The binder covered a largely helical surface of an imelysin-like domain-containing protein from Oleiphilus sp. HI0079, where aromatic and aliphatic side chains lay between charged ones and a polar loop ran alongside. All structures and outcomes here were computed by modelling the complex, and none was measured.

Target sequence: MQKLLFTLLATLSINTFASSQSCIKKYAAYTEVQEAWQNESTALVVNVLPQHSELANYYRDVQLAAINRRNLAVQLALQHFPNNVNTDSKLNQWIDYSPELEATLSKKSSSFKLAVQKYQKIKNKPQSENGDQFRKAFREIVTQSKEFQDLLSAFNSKVKELNTVKCTKNITR

Starting binder, 64 residues: MKLRKILKLAKIFYAFAGKDGAKDYLKEQGISVKEAVKKLLKYFGNANDVLSELFDELVKELKE

A model of the two together, with the target as the first chain:
Amino acid sequence: MQKLLFTLLATLSINTFASSQSCIKKYAAYTEVQEAWQNESTALVVNVLPQHSELANYYRDVQLAAINRRNLAVQLALQHFPNNVNTDSKLNQWIDYSPELEATLSKKSSSFKLAVQKYQKIKNKPQSENGDQFRKAFREIVTQSKEFQDLLSAFNSKVKELNTVKCTKNITR
Amino acid sequence: MKLRKILKLAKIFYAFAGKDGAKDYLKEQGISVKEAVKKLLKYFGNANDVLSELFDELVKELKE
């Protein structure tokens, strides 16, 4: 039983590695770049504007939850609907994330359903009261700093580089 | 503030805080989603990177 299950899982991993795995890895690299950007930029904002730490952390948490949810959606779409994943396009255009797709994938994967619920819980926290003050300080102070400009430039360059990486979907059926 | 700077900042707010952050910033600048889509299309065309992603999200918003 246990050895048979491990053998089956290993076989499935090897058989799907060709194009699905390379495209999954490409999107996972994009996810990592997005997460690093969110963590690094938020750390800078919290350091420069500690009075806005709660709102900055809220935006980070919402974005990280959205990033994770979309990464899982891309993985599931590559497994179940590979012809509907536009891997020849820019990474942000690989899938059309819609309420219909979200509902379909939630029925197929409890992990995805949990990611959707986590996103909704975080996004629905009340965080509106200091928004105008935060956006003014962010615009006037954070975006003017060399440290932030360098982080943003590095993020944009990494995304641009990743968009040039080719991957091939394995259409075995 | 000049249009070019407004759109550059909207891209930055999108990169940091997502669609809602960019929309809130544009609203403060008196720019509707429809107006932002028009300006992004005219000014940047089919720009690649975060700005193109913002454009696509705002277009979805307009579909109502």

The binder's first helix lay against target W37, F134, F138 and F148, its second faced target K123 and R135, and its fourth met the target loop from K90 to D96. Each candidate introduced several swaps into the reference, the best design up to that point, and was compared with it.

## Candidate 1: L9V/F13Y/E28N

Binder L9 rested on target R139 and T143, F13 on R135 and F138, and E28 formed a salt bridge with R135. The swaps were predicted to weaken binding. Y13 kept the same partners, but V9 lost T143, and R135 lost its bridges to both position 28 and binder D24, a plausible cost.

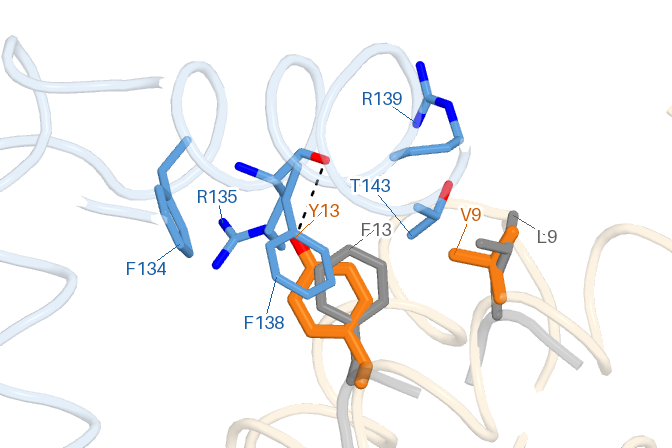
F13Y and L9V near target R135, F138, R139 and T143, with old side chains gray, new ones orange and target residues blue. Each close-up shows one of several predicted models, with close polar atoms joined by dashes; only those that persist from model to model count as bonds in the text.

## Candidate 2: M1R/K11H/D49N

Binder M1 lay against target R139, K11 grazed N156, and D49 had no steady partner. Predicted binding weakened. N49 gained a backbone hydrogen bond to target N92, but R1 and H11 held no contacts. Arginine may have been a poor neighbor for the positive R139.

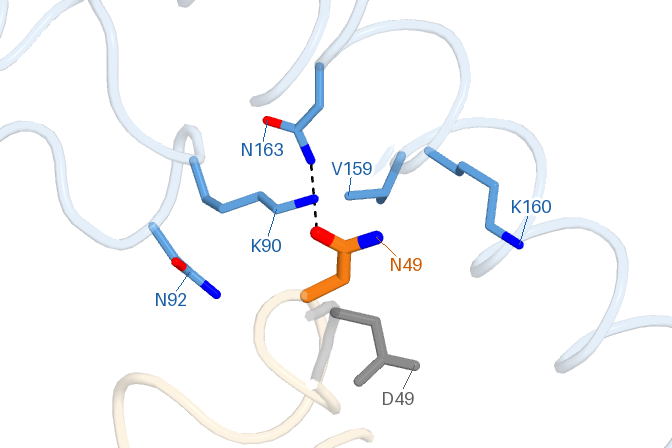
D49N near target K90 and N92.

## Candidate 3: A17M/D56E

Binder A17 touched target Y59 and made a backbone hydrogen bond to Q63, while D56 hydrogen-bonded to Q93. This pair was predicted to strengthen binding and became the reference. E56 kept its bond, and M17 reached beyond Y59 to F134, R135 and F138. The flexible methionine probably filled aromatic-lined space that alanine had left empty.

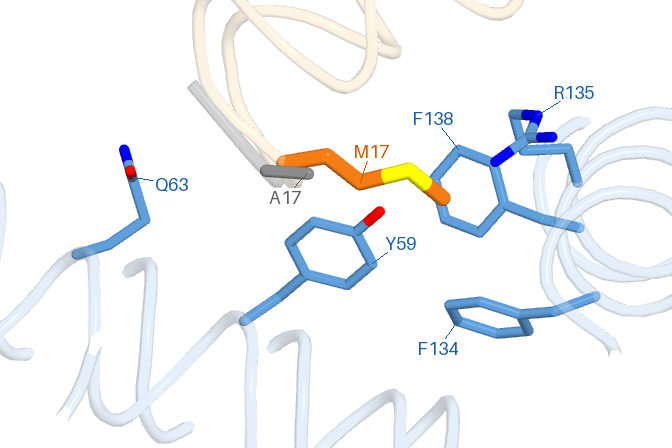
A17M among target Y59, F134, R135 and F138.

## Candidate 4: A15G/F16V/S52T

Binder A15 sat on target W37, with backbone hydrogen bonds to W37 and Q38. F16 lay among S41, T42, V45, F134 and F138, and S52 had no steady partner. Binding was predicted to weaken greatly, and the complex could not be modelled reliably. Shrinking adjacent interface residues may have removed too much nonpolar surface.

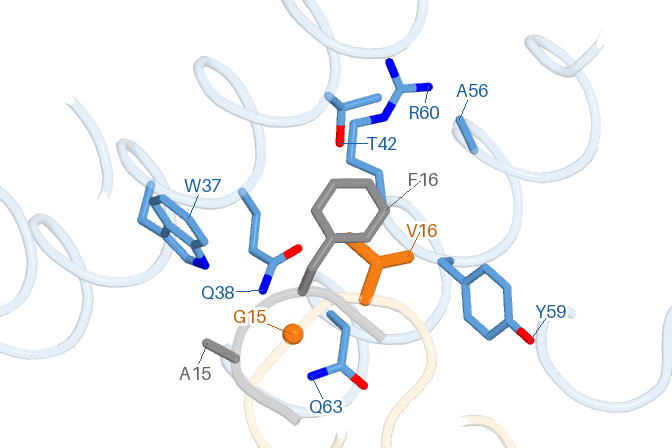
F16V and A15G near target W37, Q38 and T42, with the variant laid onto the earlier design's pose.

## Candidate 5: V50E/K60L

Binder V50 had no steady contact here, whereas K60 bridged to target D96 and hydrogen-bonded to the Y97 backbone. Predicted binding was essentially unchanged, and the reference stood. Neither new residue engaged the target, suggesting that the K60 contacts were dispensable, unless E50 somehow compensated.

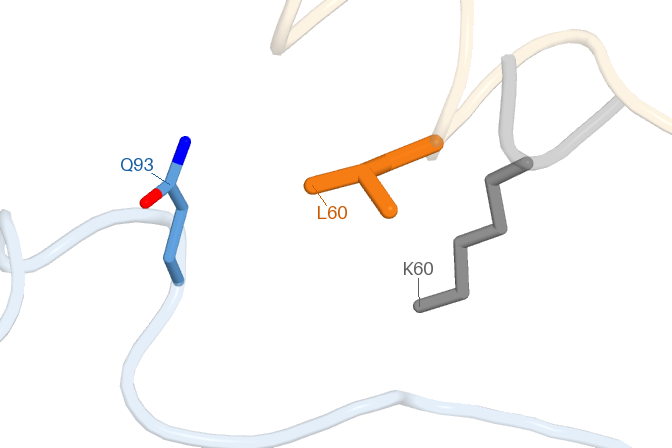
K60L near target Q93, with the old binder laid onto the new pose.

## Candidate 6: A15L/M17Y/E56Y

Binder A15 lay on target W37, M17 among Y59, F134, R135 and F138, and E56 bonded to Q93. The model predicted much weaker binding. L15 added F155, Y17 kept methionine's partners, and Y56 bonded to D96 instead. However, binder F16 lost T42 and D20 lost its bridge to K123, so the added bulk may have displaced neighboring residues.

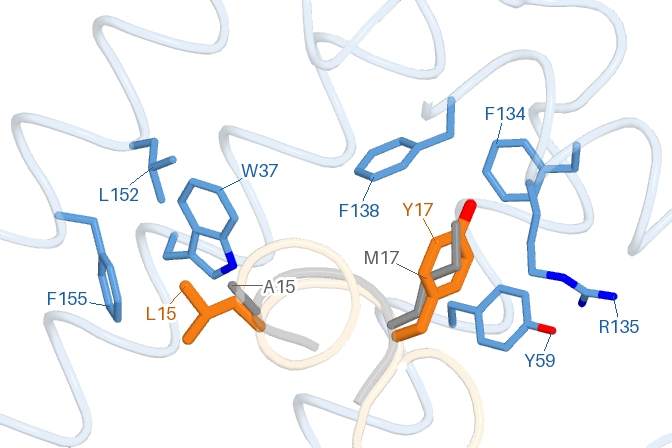
M17Y and A15L near target W37, Y59, F138 and F155.

## Candidate 7: I12W/F13A/A15S

Binder I12 contacted target F138, F148 and L152, F13 covered R135, F138 and R139, and A15 met W37. Together the swaps were predicted to weaken binding sharply. S15 preserved alanine's contacts, but W12 left F138 while gaining T143 and Q149, and A13 only brushed F138. Uncovering that target ring was a likely cause.

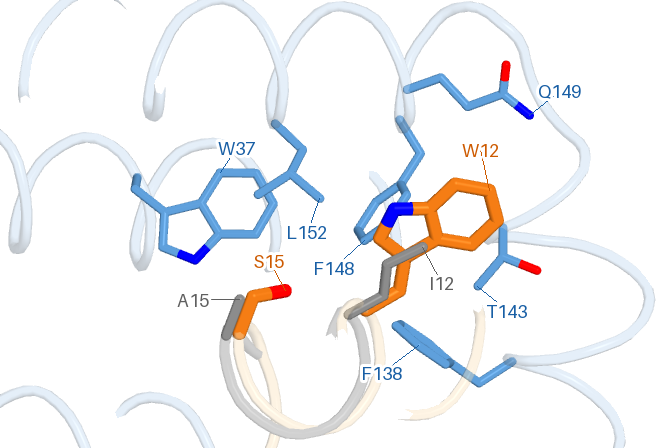
I12W and A15S near target W37, F138, F148 and L152.

## Candidate 8: R4E/L9Y/A15G

Binder R4 had no steady partner, L9 touched target R139, and A15 rested on W37. Weaker binding was predicted, although Y9 kept R139 and added a hydrogen bond to Q144. G15 retained the backbone bonds but no longer packed against W37. Losing the methyl group, along with glycine's poor helix propensity, could explain the decline.

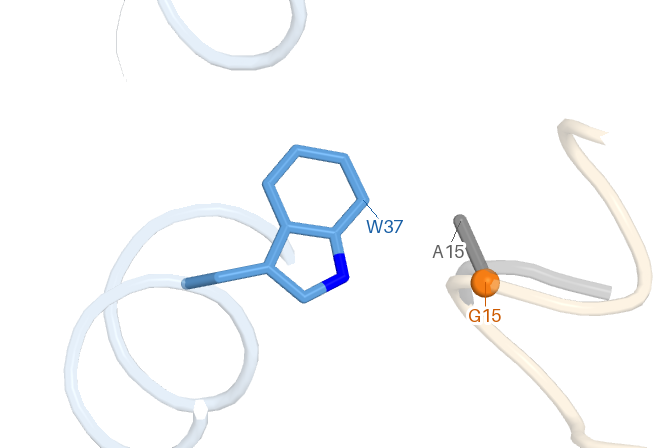
A15G beside target W37.

## Candidate 9: F13W/E28M

Binder F13 lay across target R135, F138 and R139, and E28 paired with R135. Predicted binding weakened severely, and no dependable pose emerged. The larger indole may not have fitted, and methionine could not form the salt bridge, but neither effect was isolated.

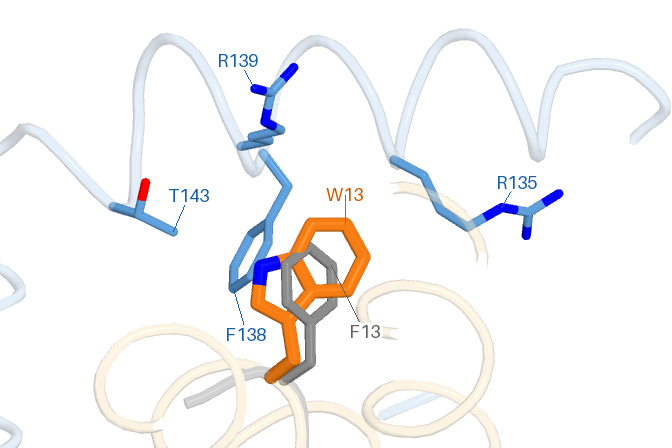
F13W near target R135, F138 and R139.

## Candidate 10: Y25R/L51Q/E53L

Binder Y25 leaned on target R139 and E53 on N92, while L51 had no steady contact. This combination was predicted to weaken binding. L53 still touched N92 and Q51 stayed free, but R25 placed a positive charge near R139, and binder E28 lost its bridge to R135. Repulsion probably disturbed this arginine-rich edge.

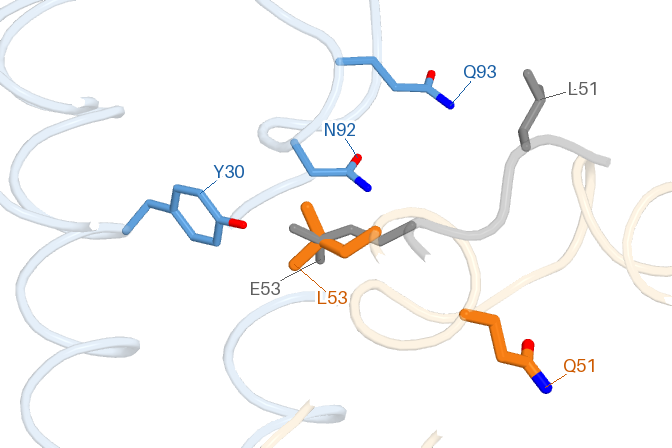
E53L and L51Q near target Y30, N92 and Q93.

## Candidate 11: E28D/G30N/L40M

Binder E28 lay against target R135 and formed a salt bridge with it, whereas G30 and L40 had no steady partners. Binding was predicted to strengthen, and all three swaps were carried forward. D28 kept the bridge, though close to the like-charged target D132, and N30 and M40 stayed off the target. These contacts did not explain the gain.

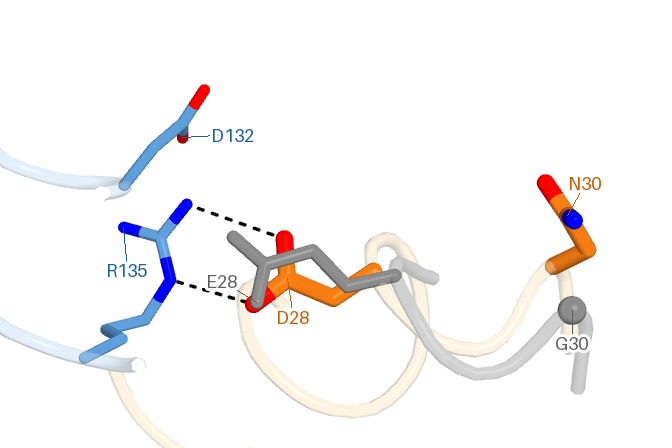
E28D and G30N near target D132 and R135.

## Candidate 12: A15G/F16V

Binder A15 still sat on target W37, and F16 among S41, T42, V45, F134 and F138. The prediction was for weaker binding, though less drastically than in candidate 4, which included S52T and had another reference. G15 lost its packing, while V16 touched W37, F138 and F148 but none of phenylalanine's other partners. Valine was probably too short to span the site.

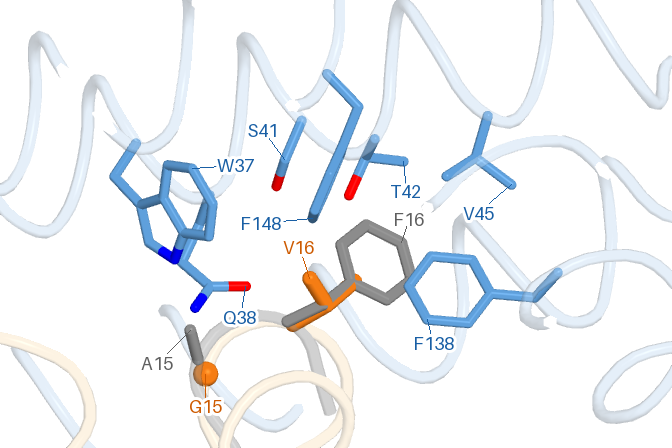
F16V and A15G near target W37, S41, V45 and F138.

## Candidate 13: F13I/F16V/E53V

Binder F13 and F16 shared target F138, with F13 also covering R135 and R139, and E53 touched N92. A large weakening of binding was predicted. V53 kept N92, but I13 retained only F138, and V16 again lost S41, T42, V45 and F134. Branched aliphatic side chains apparently could not replace the broad rings.

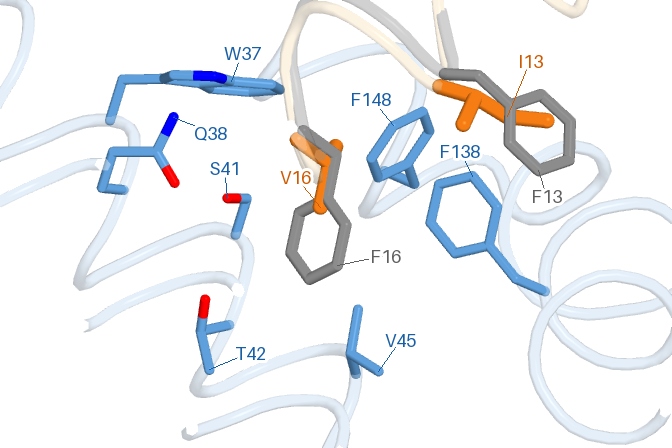
F16V and F13I near target W37, F138 and F148.

## Candidate 14: D28F/K60M

Binder D28 bridged to target R135 and K60 to D96. These swaps were predicted to weaken binding. F28 lay against D132, R135 and K136, while M60 lost contact. Because removing K60 had been tolerated in candidate 5, the likelier cost was exchanging an acid for a nonpolar ring on a charged patch.

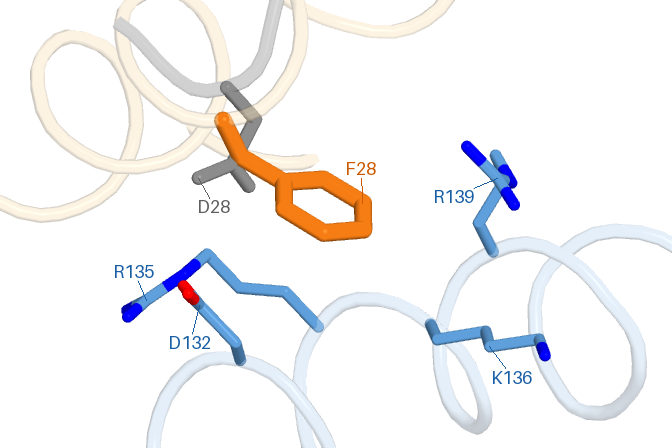
D28F near target D132, R135 and K136.

## Candidate 15: F13L/V50I/E56K

Binder F13 covered target R135, F138 and R139, V50 grazed N156, and E56 hydrogen-bonded to N92 and Q93. Modelled binding weakened markedly. L13 held only F138, binder I12 slipped off that ring, I50 remained marginal, and K56 lost the hydrogen bonds. Both reduced packing and the charge reversal may have contributed.

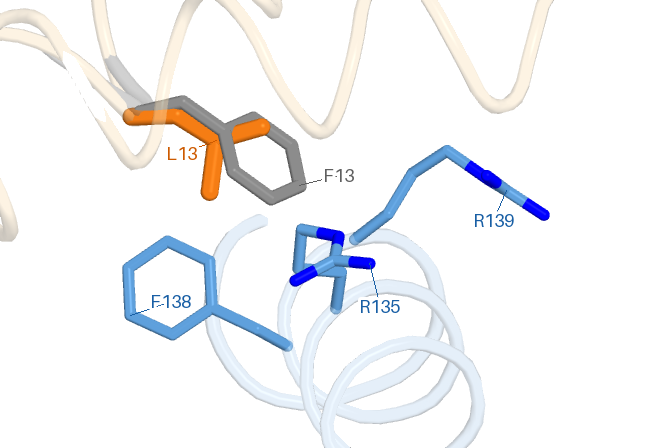
F13L near target R135, F138 and R139.

## Candidate 16: M17Y/D20E/Y25D

Binder M17 nestled among target Y59, F134, R135 and F138, D20 bridged to K123, and Y25 skimmed R135 and R139. The candidate was predicted to weaken binding greatly and could not be placed with confidence. As in candidate 6, a rigid tyrosine may have suited position 17 poorly, though it was never tested alone.

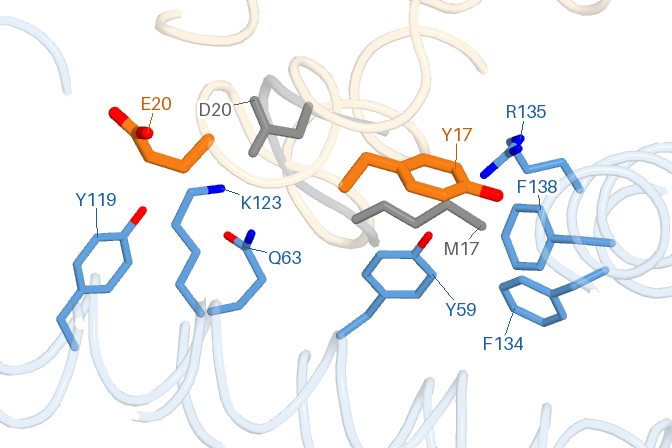
M17Y and D20E near target Y59, K123, F134 and F138.

## Candidate 17: K11I/Y25F/V50E

Binder K11 had no steady partner, Y25 lightly touched target R135 and R139, and V50 grazed N156. The swaps were predicted to strengthen binding and were retained. I11 stayed free, F25 settled against R139, and E50 hydrogen-bonded to S153, with a backbone bond to N156. Binder E53 also bonded to N163 and E56 bridged to K90, although I12 lost F138 and E56 lost Q93. The new contacts probably helped, but those of E50 depended on context, since it had made none in candidate 5.

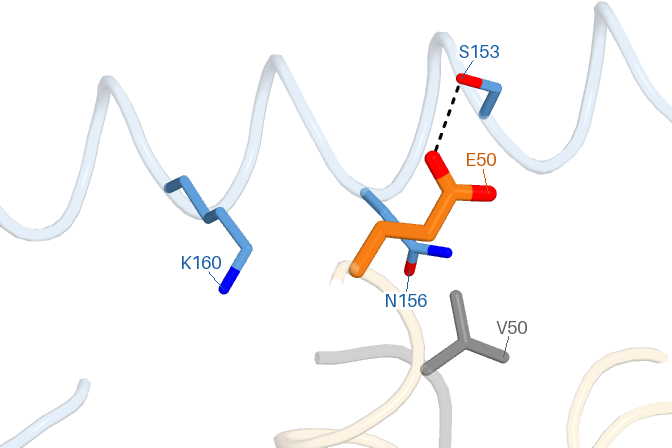
V50E near target S153, N156 and K160, with the old binder laid onto the new pose.

## What the target asked of a binder

Candidate 17 was the best design overall, carrying K11I/A17M/Y25F/E28D/G30N/L40M/V50E/D56E. Its interface was modelled with confidence, and it was predicted to bind far more strongly than the starting design.

Final binder: MKLRKILKLAIIFYAFMGKDGAKDFLKDQNISVKEAVKKMLKYFGNANDELSELFEELVKELKE

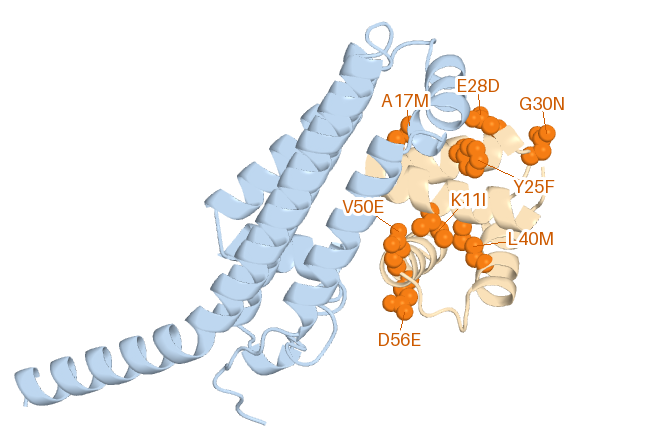
The final complex, with the target pale blue, the binder pale orange and side chains that differ from the start as orange spheres.

Because swaps always came in groups, the preferences at single positions remained inferences. The predictions favored a closely fitted nonpolar core: binder F13 and F16 around target F138, a flexible M17 beside Y59 and F134, a small A15 against W37, and aliphatic L9 and I12 toward T143, F148 and L152. Around it they favored acids at binder positions 20, 24 and 28, facing target K123 and R135, and a ring at 25 against R139. Glutamates at 50, 53 and 56 suited the polar target surface around S153, N163 and K90, whereas binder K60 appeared less important.

The predictions disfavored designs that replaced either core phenylalanine, put glycine or a larger residue at 15, or placed tyrosine at 17. They also argued against removing the negative charge at 28 or bringing a positive one near target R139.